Side-chain changes in a minibinder against a ubiquitin-like domain-containing protein

The target is a ubiquitin-like domain-containing protein from Paenibacillaceae.

Target sequence: MAVKKEQLVKVVNNMPVGGLGIDNQEGKIKILRKPGTSINVSHDDIWHIFNSCKMIQKGHLYIDDKSMRQELGLEDGDTVDVNSLSREELKEVVTAGNIEELKKLFGADLSQGTKEKIVILAREQYKESSIDAKILKLIETETGMPVAQENGEAVSDVNDVKSTKVPLKTK

Starting binder sequence: MRKTFKDKDIENALKLAKEWLSQGYVDDLNDVFFIIRPTDEGYTLTVATEEELEDFADIEIED

Here is the predicted structure of the unmutated complex.
């Protein structure tokens, strides 16, 4: 079912980090302050954005309407453009522990922004809980970005506690 | 610190912006706004802090 011409469509800041400014046809700049913030825009504004820049196609702006995503060609039956996934959909893939599904994701032509979102989501999970070592390695290999080492977490306590006892002069 | 990048490819404009920011201009990329405008030749990407947004006419900010 196509989106009606008068219908407003929710669009979401889908950036890895930071605010997103979009220029709609009304001569205004709408600022989506942080990832996950949203506005409602017209059907015509969506087509203008889609035709004039690649922020939707590269996954910087998420279209929160299935009919509209289908109209834009981002979804077709059981196939979906992986760069058009919401941050929440990516999080489900990254955190599910299903390495085969994650390999399917990396088999597509991922935008840099999508790769960055995957890494951010993996780093968040790594901080909160464990992550499967095979999944961690796959993400680091496919994105070229560190997950376990991003926070500067050193392994020096593990390797380099070779300090001999040092005589204390004050005692 | 406000800077504008021009490029035919939005992902390349973002790459250039992030490389520029990595020179120590911003501690946290979450404090930065990426404002994308199409042009006849491609895109302009303006990187701005919240304070610098005051220079933009007709801004609407959504939390």

All structures here are computer models of the binder with its target, and all binding outcomes are predicted from them rather than measured.

The first mutant, Phe34Gly/Leu53Lys/Glu62Phe, has a strongly negative predicted effect relative to the starting binder. Originally, Phe34 in the binder's second strand rests against target Met15, Leu53 grazes target Ile31, and Glu62 lies against target Ile39. The mutant cannot be placed reliably on the target. Glycine removes a hydrophobic ring and tends to loosen a strand, but any of the changes could be responsible.

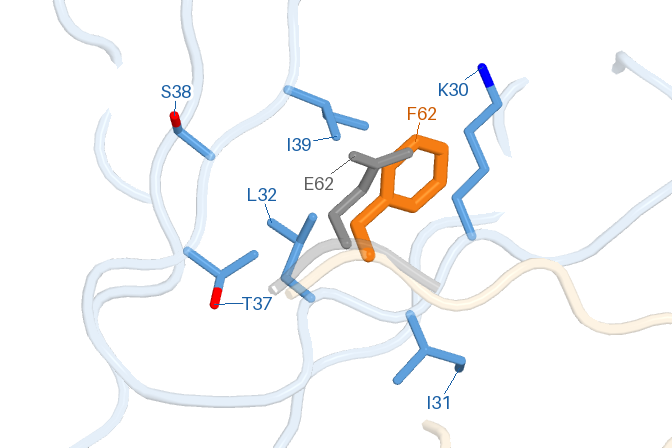
Glu62Phe near target Ile31, Leu32 and Ile39, with the old side chain gray, the new one orange and target residues blue. Each close-up shows one of several predicted models, with close polar atoms joined by dashes; the description keeps to bonds found in a majority of the models.

For Leu14Phe, the predicted effect is positive, and this mutant becomes the running best. Leucine in the binder's first helix touches target His60, whereas phenylalanine also reaches target Met15. The larger ring probably covers this patch more fully.

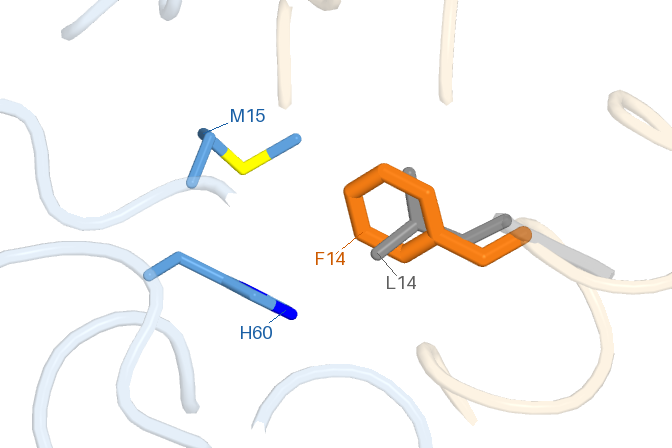
Leu14Phe beside target Met15 and His60.

Val32Tyr/Ile35Val/Asp63Val has a negative predicted effect and is set aside. Binder position 32 keeps its backbone hydrogen bond to target Gly19, and the terminal residue 63 makes only marginal contact in either form. Shortening binder Ile35 trades contact with target Ile31 for Gly21, which may reduce hydrophobic burial, although that change is not tested alone.

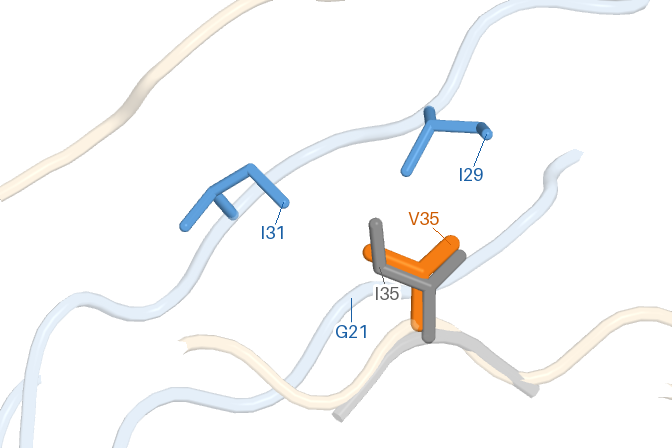
Ile35Val with target Gly21, Ile29 and Ile31.

With Leu29Lys/Phe34Leu/Glu60Arg, the predicted effect is strongly negative. In the running best, Leu29 meets target Val17, Phe34 meets target Met15, and the Glu60 backbone pairs with target Ile29 and Ile31. The mutant has no dependable modeled placement, so the cause is uncertain; poorer hydrophobic packing and added positive charge are both plausible.

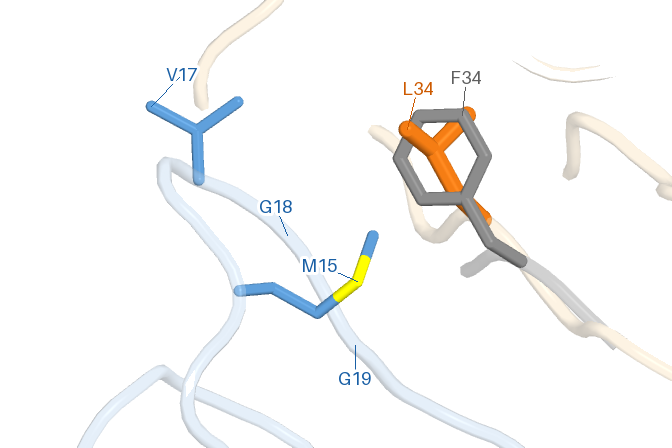
Phe34Leu near target Met15, Val17 and Gly19.

The single change Glu11Asn produces a large negative predicted effect. From the binder's first helix, glutamate reaches target Lys58, Ser111 and Gln112 and hydrogen-bonds to the Gln112 backbone. Asparagine only brushes Lys58 and Gln112, suggesting that this site favors the length of glutamate, its charge, or both.

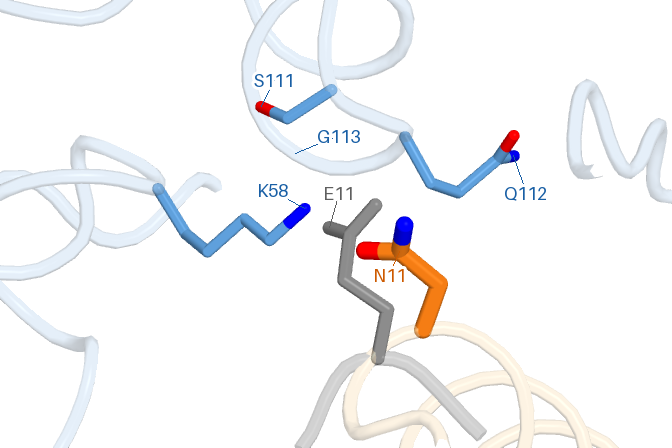
Glu11Asn among target Lys58, Ser111, Gln112 and Gly113.

The predicted effect of Phe33Tyr is negative. Either ring on the binder's second strand lies against target Gly19, Ile31 and Arg33, and tyrosine adds a hydrogen bond to that arginine. The contacts do not explain the decline.

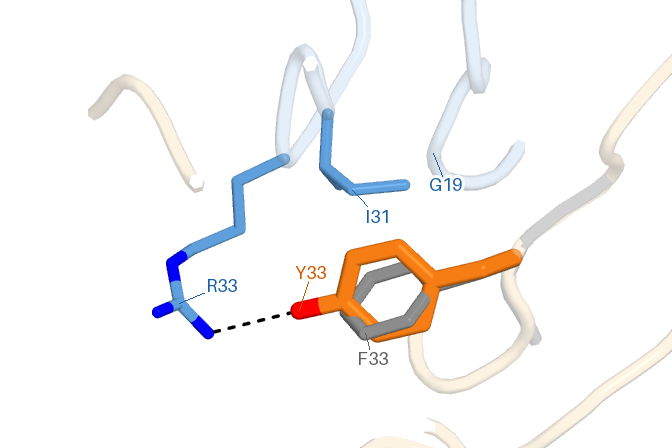
Phe33Tyr with target Gly19, Ile31 and Arg33.

Lys18Arg/Val32Ile/Tyr43Arg is strongly negative in its predicted effect. Binder position 18 retains its salt bridge to target Glu116, and position 32 its backbone bond to target Gly19. In the binder's third strand, however, Tyr43 covers target Cys53 and Lys54, while arginine turns to target Ser52, which loses its contact with binder Pro38. This rearrangement is a possible cause, though the other changes may contribute.

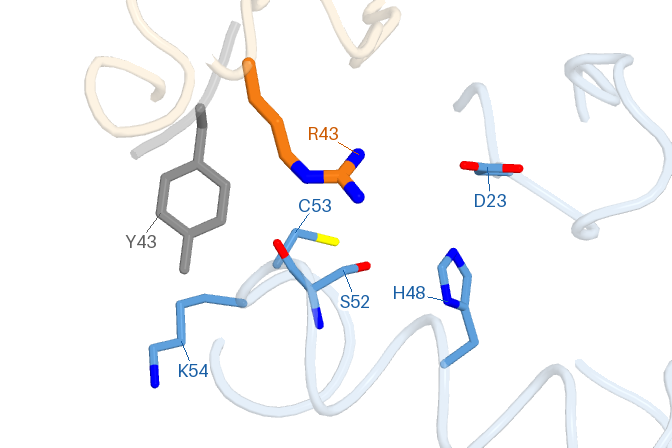
Tyr43Arg near target Ser52, Cys53 and Lys54.

Ile10Leu gives a positive predicted effect and joins Leu14Phe in the running best. Both side chains touch target Lys54, and the gains appear elsewhere: binder Ile36 meets target Leu20 and regains a backbone bond to Gly21, while binder Tyr43 bonds to the target Lys54 backbone. Leucine, unbranched at its beta carbon, may fit the first helix better and let nearby strands settle.

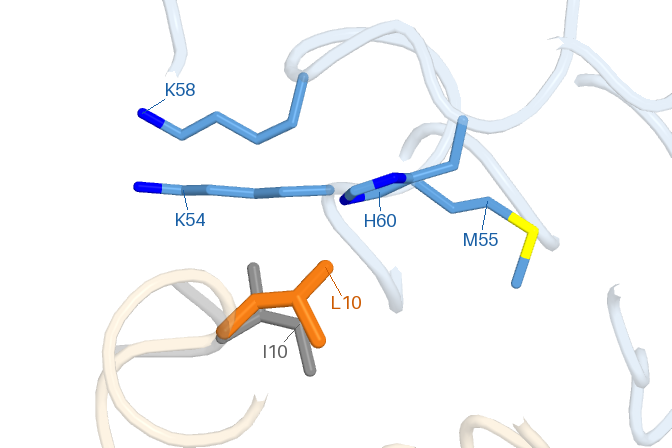
Ile10Leu with target Lys54, Met55, Lys58 and His60.

For Glu60Asp, the predicted effect is neutral, so glutamate stays. This residue in the binder's fourth strand keeps its backbone bonds to target Ile29 and Ile31, while its salt bridge moves from target Lys28 to Lys30. Either acid can apparently find a lysine partner.

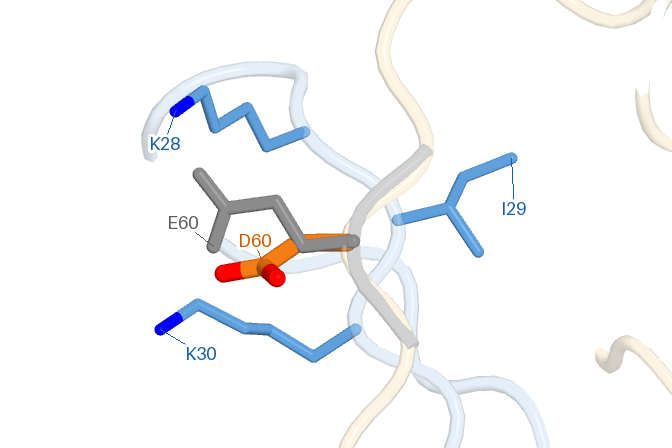
Glu60Asp beside target Lys28, Ile29 and Lys30.

Phe34Ile carries a strongly negative predicted effect. Isoleucine still touches target Met15 and preserves the backbone bonds to target Gly19 and Gly21. Farther along the binder strand, though, Ile35 loses target Gly21, and Ile36 loses both target Leu20 and its backbone bond to Gly21. The phenyl ring seems to seat this strand in a way that a smaller hydrophobic group cannot, consistent with the earlier mutants containing glycine or leucine here.

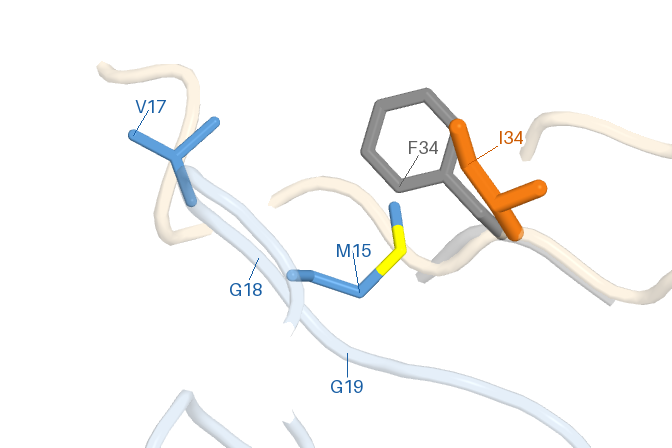
Phe34Ile near target Met15, Val17 and Gly19.

Phe33Asp is neutral in predicted effect and is not retained. Aspartate gives up the ring's contact with target Gly19 but stays against target Ile31 and Arg33. It forms a salt bridge to that arginine as binder Asp63 loses its own, so gains and losses may roughly cancel.

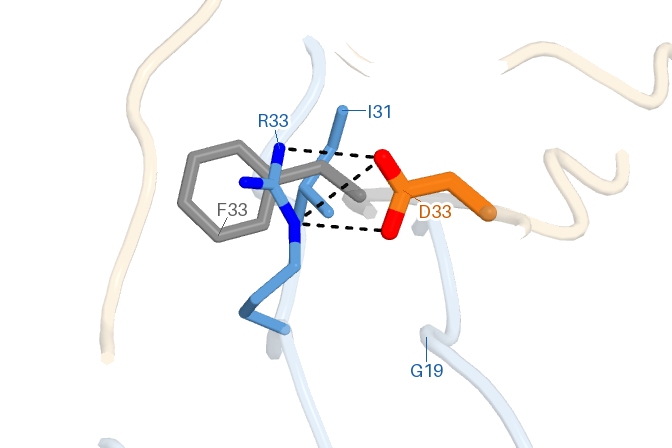
Phe33Asp with target Gly19, Ile31 and Arg33.

Together, Leu10Met/Asn30Asp/Asp63Glu have a large negative predicted effect. Binder Met10 extends beyond target Lys54 to Met55 and Lys58, and Glu63 keeps the salt bridge to target Arg33. However, the binder's loop residue 30 loses its close contact with target Val17 and its hydrogen bond to the Gly18 backbone. Binder Glu11 also exchanges its bonds to target Lys58 and Gln112 for one to His60. The loop's loosened hold may matter, but the changes cannot be separated.

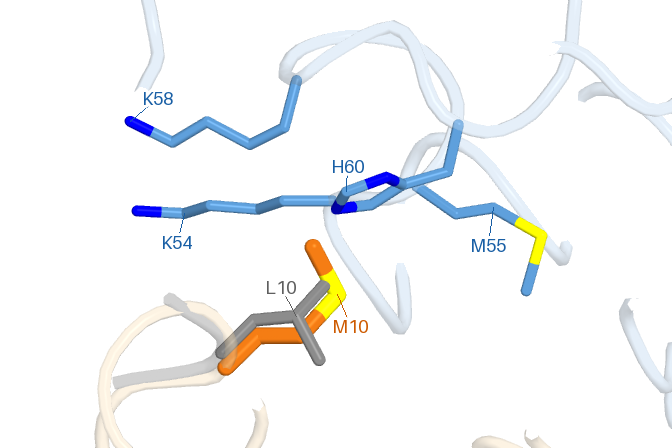
Leu10Met among target Lys54, Met55, Lys58 and His60.

With Leu10Ser, the predicted effect is negligible, and leucine remains. Serine leaves target Lys54 and only skims Gln112. Binder Glu11 loses target Lys58 and Ser111, while binder Phe14 gains target Pro16, Gln112 and Gly113. The helix appears to find a compensating position, so a large hydrophobic side chain is probably not essential here.

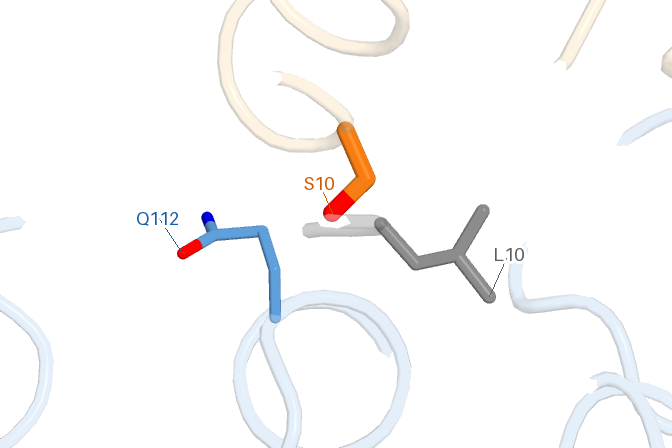
Leu10Ser near target Gln112, with the old binder superimposed on the new pose.

Asp63Tyr yields a negative predicted effect. At the binder's C terminus, tyrosine stays against target Arg33 but cannot form aspartate's salt bridge. Binder Ile61 also loses that arginine, and binder Arg37 loses target Asp23. Giving up the charge pair without a replacement may account for the cost.

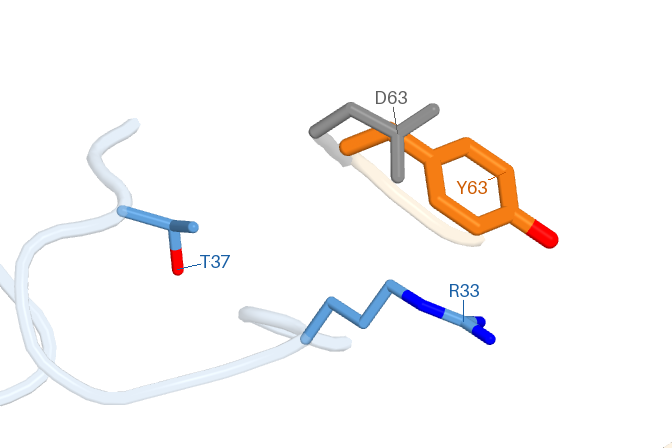
Asp63Tyr beside target Arg33 and Thr37.

The predicted effect of Leu10Ile/Val32Ser/Leu53Val is strongly negative. Binder position 10 now makes only glancing contact around target Lys54, while Ser32 keeps the backbone bond to target Gly19 and position 53 still grazes target Ile31. Binder Asn30 loses its bond to target Gly18, and binder Ile36 loses target Leu20. Reversing the earlier gain at position 10 probably contributes, and serine's weaker preference for strands may add to it.

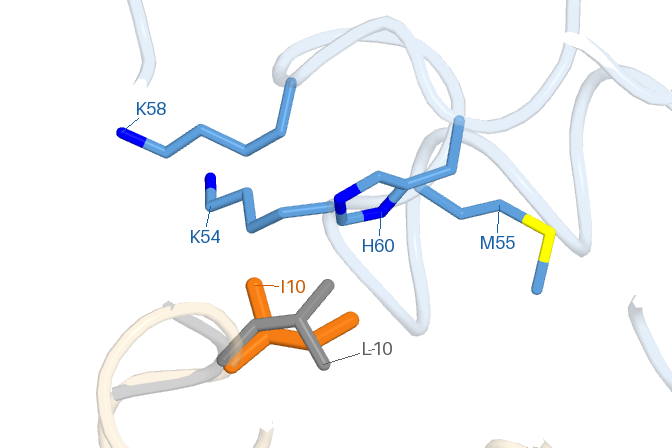
Leu10Ile with target Lys54, Met55, Lys58 and His60.

Ile36Val/Thr49Asp/Glu62Gly has a positive predicted effect, and all three changes enter the running best. Binder Val36 gives up target Leu20 but keeps Met55 and the backbone bond to Gly21, adding another to Asp23. Beside it, binder Arg37 gains a hydrogen bond to target Gln25. Binder position 49 has no lasting target contact before or after, and Gly62 keeps its backbone bond to target Ile31 while losing Leu32, Arg33 and Ile39. Longer pairing along the second strand could explain the gain, but no mutant isolates it.

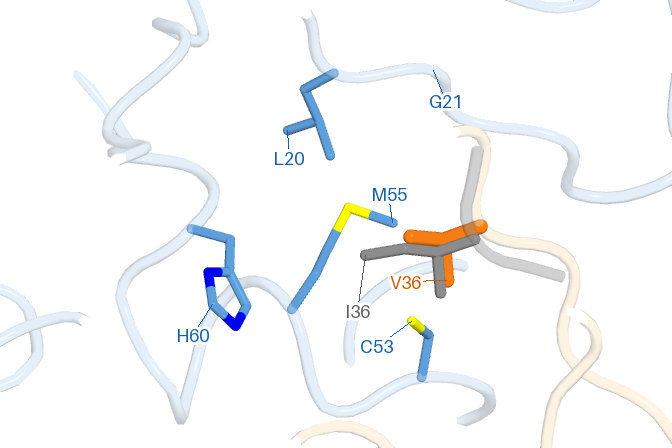
Ile36Val near target Leu20, Gly21 and Met55.

For Phe14Lys, the predicted effect is strongly negative. Lysine forms a salt bridge to target Glu116 but abandons the ring's contacts with target Met15 and His60, and binder Glu11 loses target Lys58 and His60. Although binder Leu10 now touches Met15 and His60, the new contacts apparently do not replace the aromatic packing.

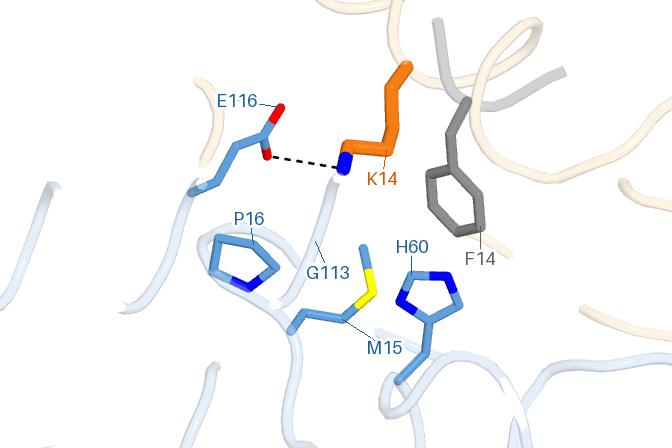
Phe14Lys with target Met15, His60 and Glu116.

The best design overall carries Ile10Leu/Leu14Phe/Ile36Val/Thr49Asp/Glu62Gly. The combined predicted effect relative to the start is strongly positive, and the interface is modeled with confidence.

Final binder sequence: MRKTFKDKDLENAFKLAKEWLSQGYVDDLNDVFFIVRPTDEGYTLTVADEEELEDFADIEIGD

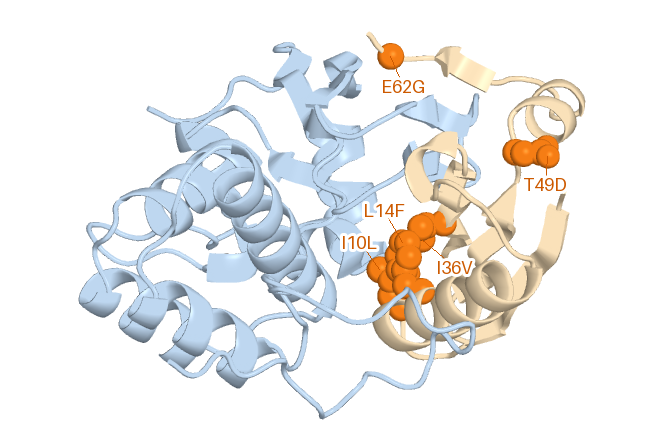
The whole final complex, with the target pale blue, the binder pale orange and side chains that differ from the start as orange spheres.

The predictions favor a binder that pairs backbones with two target segments: binder residues 32 to 36 along target Gly19 to Asp23, and binder residues 58 to 62 along target Ile29 to Ile31. The clearest side-chain preferences are phenylalanine at binder positions 14 and 34, both against target Met15, and glutamate at position 11, near target Lys58 and His60. Binder position 10 favors leucine over isoleucine but tolerates serine. Keeping binder Leu29, Asn30, Ile35 and Tyr43, and adopting Val36, Asp49 and Gly62, is supported only by combined changes.

Near target Lys28, Lys30 and Arg33, acids are well suited: binder position 60 accepts glutamate or aspartate, position 63 prefers aspartate to tyrosine, and position 33 accepts aspartate as readily as phenylalanine. The predictions disfavor tyrosine at binder position 33, asparagine at 11, lysine at 14 and isoleucine at 34, and they show that an added hydrogen bond or salt bridge does not by itself make a better design.